# An antibody Fv against a HicA family toxin

The starting design was an antibody Fv that sat across the end of a helix, the strand following it and a neighbouring loop of its target, a bacterial addiction module toxin of the HicA family. Every structure and outcome here is a model's prediction, and none comes from an experiment.

Target: MSGYTREVKAILLRHGCRMIRQGRGDHEIWESPVNGERFTVDGDIRSRHTANGTLKDAGLPKAF

Starting design: VH: EVQLVQSGAEVKKPGESLKISCKGSGYSFTDNNIGWVRQMPGKGLEWMGMIFLDIDVARYSPSFQGQVTISADKSITTAYLQWSSLKASDTAMYYCARMLFIPEENDEQPWGQGTLVTVSS VL: DIVMTQTPLSSPVTLGQPASISCRSSQSFDFPLDRFRFSWLQQRPGQPPRLLIYKVSSRASGVPDRFSGSGAGTDFTLKISRVEAEDVGVYYCMQSVRGPFTFGGGTKVEIK

Co-folded model of the target and the binder:
């Protein structure tokens, strides 16, 4: 299973999350309306653990 | 087809509590962002807040934070708007609507028919 | 809060003539996909609002092609190429970029 990035971003966008700026390296800074928090999204999400961790940072349940 | 059906009109006195409902029906209710919108007589639309039904999280406009409670019962696909103590200035039409941040081509975004709330001495 | 300012407040139009409604936001929609969080609503007399245009320029289901939306940055426009009697009502722009979501003040379209 390669690449979770597209599917993670689709889930984030459906819940109203949005990119607010480019971070360092290939990381992006996003904001979640679910919990009011900012969080980092890896430009290339390769593992299920990282994918679910990103969703958790956004205030969302695991999906992977 | 997705529909939102709201509870009927209410006539209340200041200080009374009130809970109005918004029931969704149709084949799928899984994109579960229900927003509440106030329209005072002769005025425009005001977003009050919304609930993410899939995760049971409500968020409010700052103007309405602490003034109302938004909740839901997912087992019957119903969202609620509730006041603990009504004021005469709460007299308005209240709409619920399915709100999507970025709709796709096949997304339905119904509005309820409205619930008129009249609060008078 | 993002303030949405509509002009004109009232647009009396001769039947069959065009109408144009402007909406200006207090903040530019600069981040990726932010412009997709802009919509127009129509509220006919005595009816709830309905979604008319989403993602700036996409017509909602059942909306006739005489309605078109455009815009970028802070400036957005709704056009009705040929106003019909059923188009009477109030039109609102709306942003869903960030909370609180906000509406423009409305533009009343009526037949003169």
């Amino acid at each position: 299973m390669s690449g979770y990035t597209r599917e993670v971003k689709a889930i984030l966008l459906r819940h109203g999350c949005r990119m607010i700026r480019q971070g360092r390296g290939d990381h992006e800074i996003w904001e979640s309306p679910v919990n009011g928090e900012r969080f980092t999204v890896d430009g290339d999400i390769r593992s299920r653990h990282t994918a679910n961790g990103t969703l958790k940072d956004a205030g969302l349940p695991k999906a992977f | 087809e997705v529909q939102l059906v709201q509870s009927g009109a209410e006539v209340k006195k200041p200080g009374e509590s009130l809970k109005i409902s918004c029931k969704g029906s149709g084949y799928s209710f899984t994109d579960n962002n229900i927003g509440w919108v106030r329209q005072m007589p002769g005025k425009g639309l005001e977003w009050m807040g919304m609930i993410f039904l899939d995760i049971d999280v409500a968020r409010y406009s700052p103007s309405f934070q602490g003034q109302v409670t938004i909740s839901a019962d997912k087992s019957i696909t119903t969202a609620y708007l509730q006041w603990s103590s009504l004021k005469a200035s709460d007299t308005a039409m209240y709409y619920c609507a399915r709100m999507l941040f970025i709709p796709e081509e096949n997304d339905e975004q119904p509005w309820g028919q409205g619930t008129l709330v009249t609060v008078s001495s | 809060d993002i303030v949405m300012t509509q002009t004109p407040l009232s647009s009396p139009v001769t039947l069959g003539q065009p109408a144009s409604i402007s909406c200006r936001s207090s903040q530019s929609f600069d981040f990726p996909l932010d412009r997709f969080r802009f919509s127009w609503l129509q509220q006919r007399p005595g009816q709830p609002p309905r979604l008319l245009i989403y993602k700036v320029s996409s017509r909602a289901s059942g909306v006739p092609d005489r309605f078109s939306g455009s815009g970028a940055g802070t400036d957005f426009t709704l056009k009705i190429s040929r106003v019909e009697a059923e188009d009477v009502g109030v039109y609102y722009c709306m942003q869903s970029v960030r909370g609180p979501f906000t509406f423009g003040g409305g533009t009343k379209v009526e037949i003169k």

Residues are numbered sequentially along each chain, with no antibody numbering scheme. In CDR-H2, heavy Phe52, Ile55 and Val57 gathered around target Val34, while heavy Asp54 hydrogen-bonded to target His15. Heavy Phe101, in CDR-H3, covered target His15, Gly16 and Pro33.

Along the strand, light Phe31 lay against target Ile20 and Arg21, and light Arg37 hydrogen-bonded to the backbone of target Gly16 and Cys17. Target Arg18 formed a salt bridge with light Asp34, rested against light Val97 and stood close to the like charge of light Arg98.

## The heavy chain around target His15 and Val34

Step 1 paired heavy phenylalanine 52 to glutamine with heavy phenylalanine 101 to histidine, and predicted binding moved sharply downward from the start. Both phenyl rings had lain against target His15 and Pro33, and the variant could not be placed reliably. Polar replacements probably suited that patch poorly, though the cost could not be assigned to either alone. The start remained the incumbent, the best design so far.

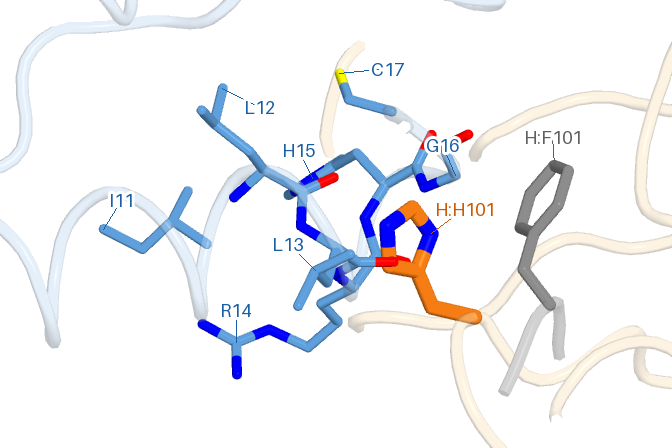
Heavy phenylalanine 101 to histidine, overlaid on the earlier pose near target Arg14, His15 and Gly16, with the old side chain gray, the new one orange and target residues blue. Here and below, any dashes link polar atoms that lie close in one sampled model; the text goes by what most predictions agree on, which may be fewer bonds.

Once step 2 took heavy valine 57 to tryptophan, expected affinity was far lower. The valine had rested against target Val34, and the variant had no dependable placement. An indole may simply have been too large for that space, and the valine was kept.

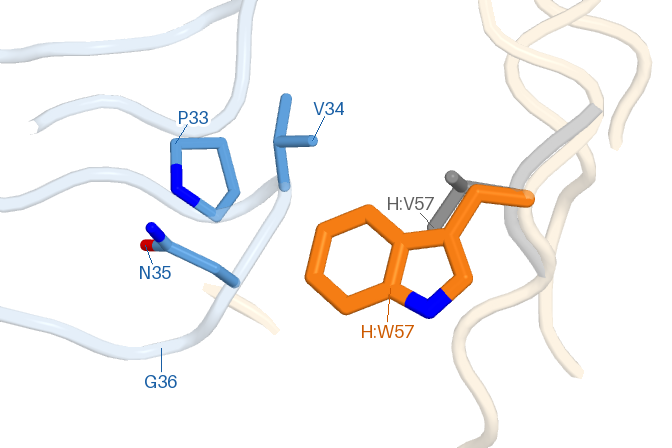
Heavy valine 57 to tryptophan, overlaid on the earlier pose beside target Pro33, Val34 and Asn35.

Computed affinity following step 3, heavy phenylalanine 101 to serine, turned out lower. How this variant sat was also uncertain, but serine could hardly supply the surface that the ring had offered to target His15, Gly16 and Pro33. The incumbent stood.

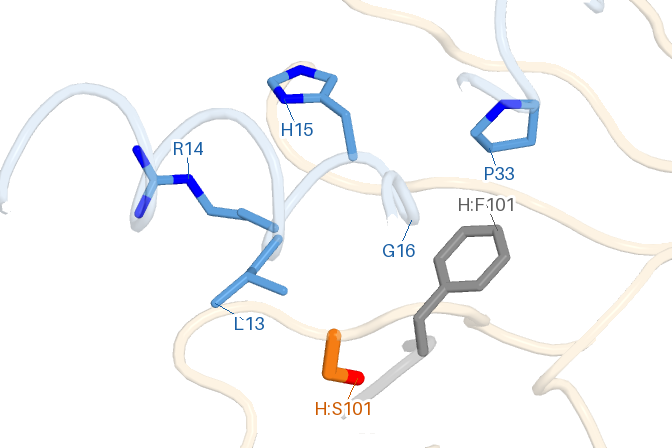
Heavy phenylalanine 101 to serine, overlaid on the earlier pose near target His15, Gly16 and Pro33.

## The target strand at Arg18 and the adjoining CDR-H3

Step 4, light valine 97 to leucine, was predicted to enhance affinity over the incumbent. Leucine still lay against target Arg18, though without the backbone hydrogen bond seen with valine, and its longer reach may have fitted the arginine's aliphatic stem better. Light Phe31 also reached that arginine, and heavy Asn33 and Phe101 engaged target Arg14, while heavy Phe52 and Ile55 left target Val34. The leucine was carried forward.

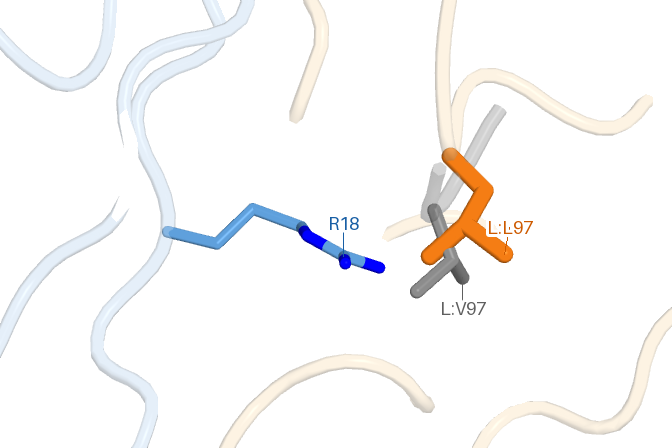
Light valine 97 to leucine, beside target Arg18.

The mutation in step 5 was light proline 32 to threonine, and the modelled hold on the target became looser. Proline had leaned on target Met19 and Ile20, whereas threonine made no consistent contact, and light Phe31 came away from target Arg18 and Ile20. The proline, which was retained, probably helped shape the loop that presented this neighbouring ring.

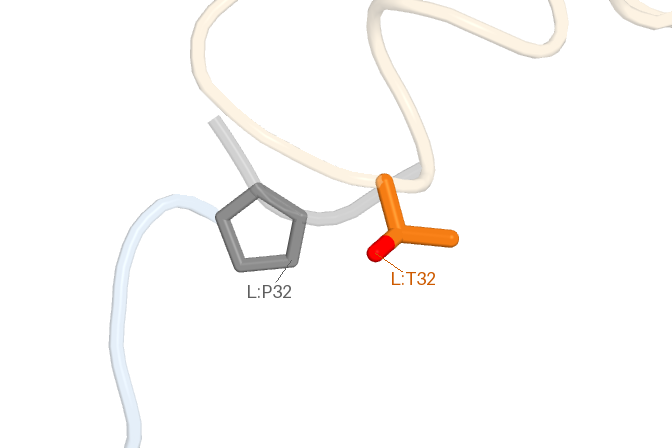
Light proline 32 to threonine, with the old binder overlaid on the new pose and no target residue near enough to draw.

Step 6 combined heavy isoleucine 102 to valine with light phenylalanine 31 to tyrosine, and the direction of predicted binding was upward. Heavy residue 102 only grazed target Leu13 in either form. Light Tyr31 kept the ring contacts with target Arg18 and Ile20 and added a hydrogen bond to target Arg38, while light Leu33 met target Met19. The new hydroxyl was a plausible contributor, but neither mutation was tested alone. Both entered the incumbent.

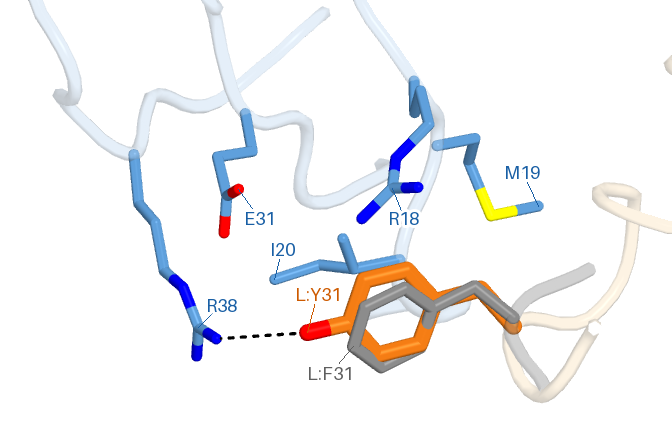
Light phenylalanine 31 to tyrosine, among target Arg18, Ile20 and Arg38.

With light tyrosine 31 to histidine and light leucine 97 to tryptophan in the sequence at step 7, affinity was expected to be much lower. Histidine lacked the tyrosine's bond to target Arg38 and only brushed target Ile20, which light Pro32 no longer reached. Tryptophan, for all its size, scarcely met target Arg18. The fit along the strand seemed to have slackened at both sites, and neither mutation was kept.

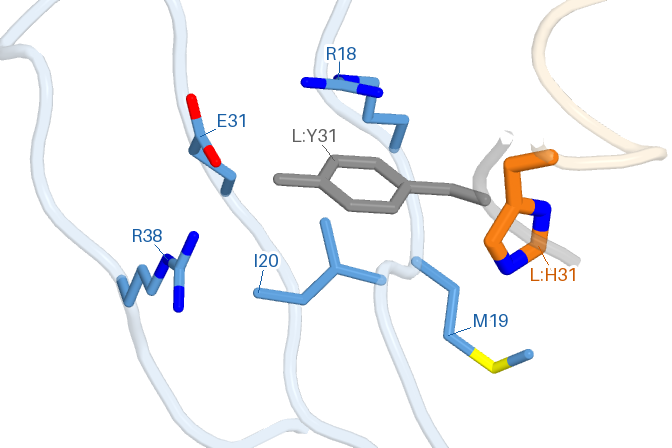
Light tyrosine 31 to histidine, with target Arg18, Ile20 and Arg38.

Predicted affinity after step 8, heavy proline 103 to isoleucine, came out lower. Neither residue made lasting contact with the target, yet light Tyr31 lost its bond to target Arg38, and light Pro32 and Leu33 left target Ile20 and Met19, respectively. Proline may have restrained CDR-H3 in a way that helped seat the light chain. It stayed in place.

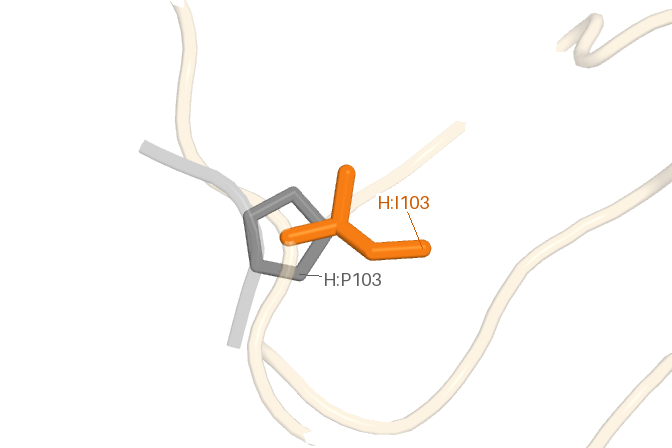
Heavy proline 103 to isoleucine, with no target residue close enough to show.

Step 9, light proline 32 to glycine together with light leucine 97 to valine, was predicted to reduce affinity relative to the incumbent. Proline's contact with target Ile20 and leucine's with target Arg18 both dwindled to glancing ones, although light Asp34 now lay against that arginine. The result agreed with the earlier single mutations at these positions, and the pair was dropped.

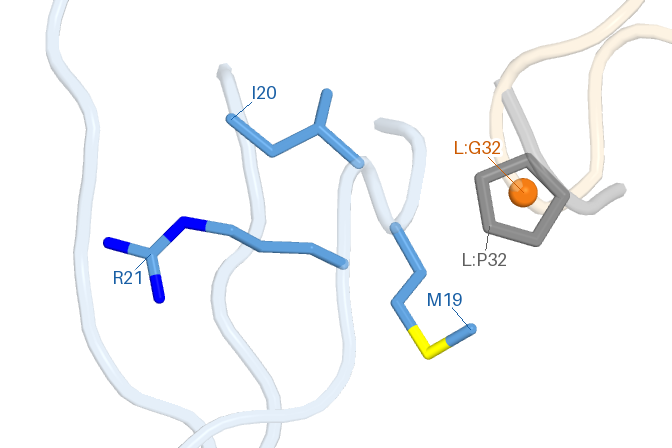
Light proline 32 to glycine, next to target Met19, Ile20 and Arg21.

## The end of the target helix

Step 10 changed heavy aspartate 54 to glutamate, and the computed hold was far looser. In the incumbent, the aspartate formed a salt bridge with target Arg14 and both touched and hydrogen-bonded to target His15. No trustworthy arrangement emerged for the variant. Since the charge was unchanged, the extra methylene probably put the carboxylate out of position. Aspartate was retained.

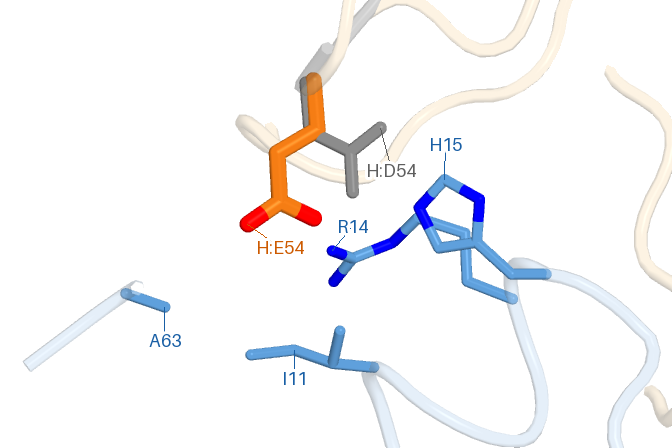
Heavy aspartate 54 to glutamate, overlaid on the earlier pose by target Arg14 and His15.

In step 11, heavy phenylalanine 52 to tryptophan sent predicted binding steeply upward. The incumbent's phenylalanine touched only target His15. Tryptophan spanned target His15, Pro33 and Val34 and hydrogen-bonded to the histidine's backbone, so the indole's broader face and its NH donor both seemed useful.

Around it, heavy Ile55 returned to target Val34 and heavy Arg59 bonded to that residue's backbone. Heavy Asp31 and Asn33 gave up hydrogen bonds to target Arg14, and heavy Ile55 left target His15. This variant became the incumbent.

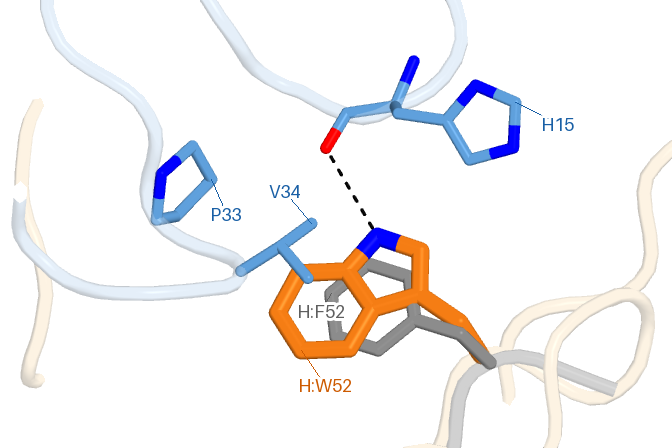
Heavy phenylalanine 52 to tryptophan at target His15, Pro33 and Val34, with the old binder overlaid on the new pose.

Once heavy phenylalanine 101 to tryptophan was introduced in step 12, modelled affinity was far lower. The larger ring stayed on target His15 and Gly16 but traded target Arg14 for Pro33, and light Arg37 shifted its contact from target Gly16 to Arg18. These modest changes did not explain so large a drop, though the site may have had little room to spare. Phenylalanine stayed.

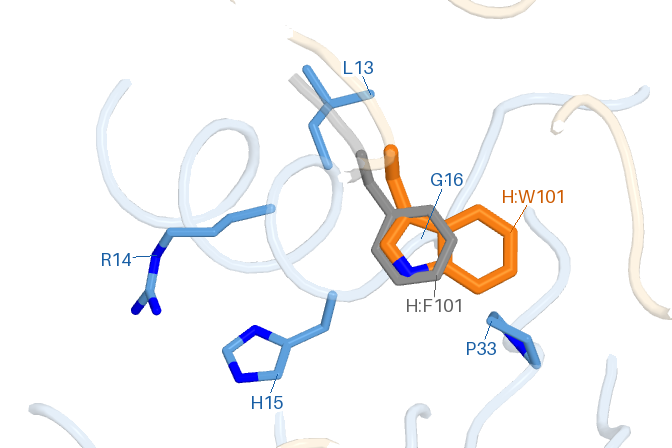
Heavy phenylalanine 101 to tryptophan, near target Arg14, His15, Gly16 and Pro33.

## The light chain loops and the periphery

Following step 13, light leucine 97 to glutamine with light arginine 98 to serine, predicted affinity proved lower. Glutamine preserved the contact and backbone hydrogen bond that leucine by then made with target Arg18. Serine removed a positive charge near target Arg18 and Arg38 but found no regular partner, and light Asp34 regained its salt bridge. Against that, light Tyr31 left target Met19, heavy Phe101 left target Arg14 and light Arg37 no longer lay on target Gly16. Lost packing may have outweighed the improved charge balance, and the incumbent was unchanged.

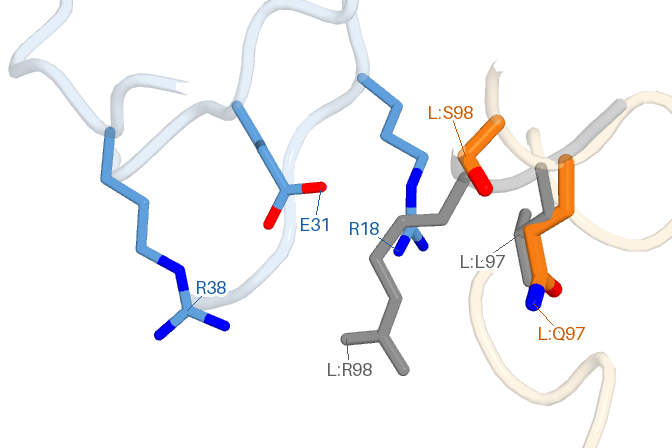
Light arginine 98 to serine and light leucine 97 to glutamine, with target Arg18, Glu31 and Arg38.

Step 14, light aspartate 34 to serine, was predicted to reduce affinity greatly. The incumbent's aspartate only skimmed target Arg18, and serine made no persistent contact, too small a difference to account for the result. The aspartate had bridged to that arginine in other variants, so its charge may have mattered in this arginine-rich region. It was kept.

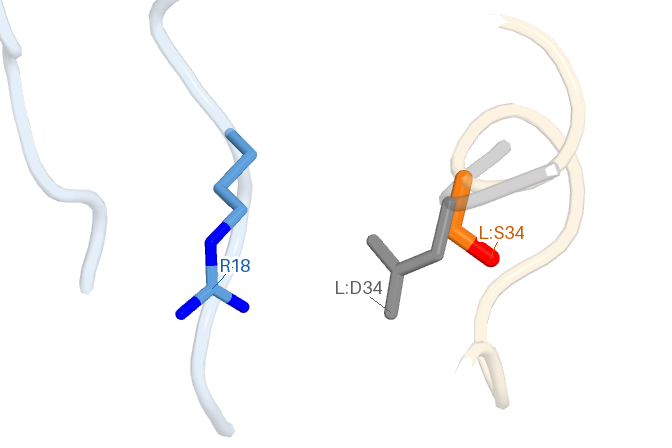
Light aspartate 34 to serine, beside target Arg18.

The change at step 15 was light tyrosine 31 to leucine, and its predicted effect was a looser hold. Tyrosine had covered target Met19 and Ile20, whereas leucine reached only the latter, with mixed gains and losses elsewhere. A flat ring probably covered the strand better than a branched side chain, and tyrosine remained.

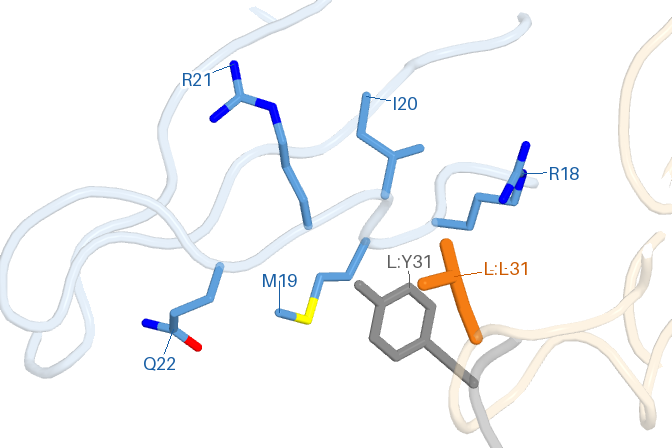
Light tyrosine 31 to leucine, along target Met19, Ile20 and Arg21.

For step 16, heavy serine 28 to threonine, computed binding showed no clear movement either way. Neither residue at this CDR-H1 position engaged the target consistently, so the added methyl presumably had little to act on. The incumbent kept its serine.

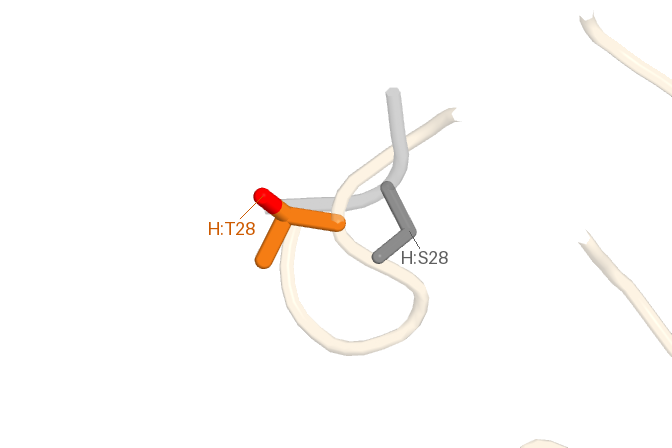
Heavy serine 28 to threonine, with no target residue within drawing distance.

With light arginine 98 to lysine in place at step 17, expected affinity was about the same. Arginine had stood near the like charges of target Arg18 and Arg38. Lysine formed a salt bridge with target Glu31 but remained close to target Arg38, which may have offset the benefit. The mutation was not adopted.

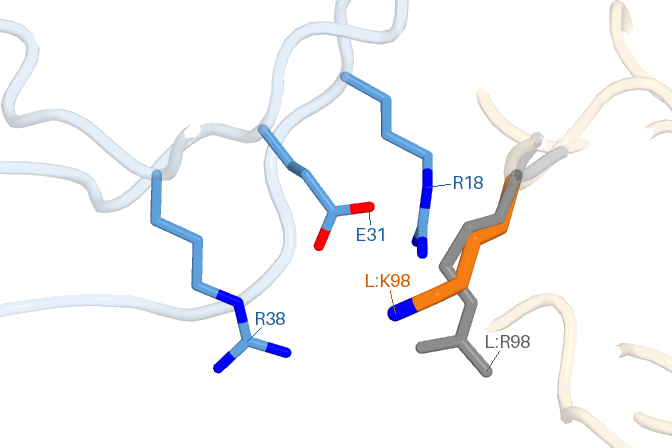
Light arginine 98 to lysine, among target Arg18, Glu31 and Arg38.

## The interface as a whole

The best design was the one from step 11, predicted to bind far better than the start. It carried heavy phenylalanine 52 to tryptophan, heavy isoleucine 102 to valine, light phenylalanine 31 to tyrosine and light valine 97 to leucine. Its interface was modelled with confidence, with heavy Val102 now against target Leu13 and Arg14, although light Tyr31 no longer showed its bond to target Arg38.

Final design: VH: EVQLVQSGAEVKKPGESLKISCKGSGYSFTDNNIGWVRQMPGKGLEWMGMIWLDIDVARYSPSFQGQVTISADKSITTAYLQWSSLKASDTAMYYCARMLFVPEENDEQPWGQGTLVTVSS VL: DIVMTQTPLSSPVTLGQPASISCRSSQSFDYPLDRFRFSWLQQRPGQPPRLLIYKVSSRASGVPDRFSGSGAGTDFTLKISRVEAEDVGVYYCMQSLRGPFTFGGGTKVEIK

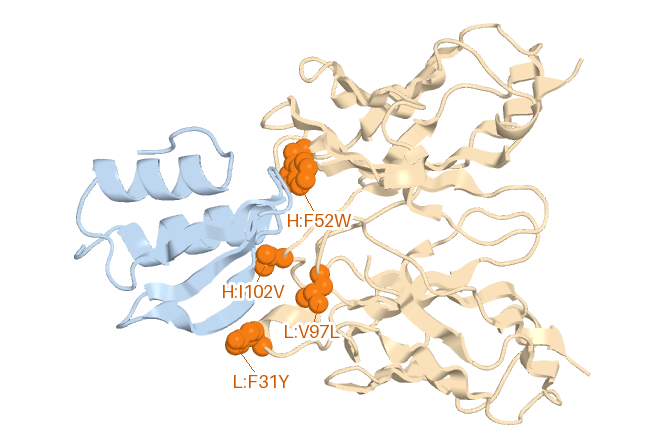
The whole final complex, with the target pale blue, the binder pale orange and the side chains that differ from the start as orange spheres.

Around target His15, Pro33 and Val34, the predictions favored closely sized side chains. Heavy 52 did best as tryptophan, offering both a broad surface and a hydrogen bond to the target backbone, whereas heavy 101 preferred phenylalanine to either serine or tryptophan. Heavy 54 called for the short acid, aspartate, and heavy 57 for compact valine over tryptophan.

Along target Arg18 to Ile20, they favored an aromatic ring at light 31, leucine at light 97 and aspartate at light 34. Light Arg37, never varied, supplied hydrogen bonds to the adjoining target backbone, and easing the like-charge pairing at light 98 brought no predicted gain in the variants tried. The changes the predictions argued against were replacing the prolines at light 32 and heavy 103, trading interface rings for smaller or polar side chains, removing the acid near target Arg18, and adding length or bulk at heavy 54, 57 or 101.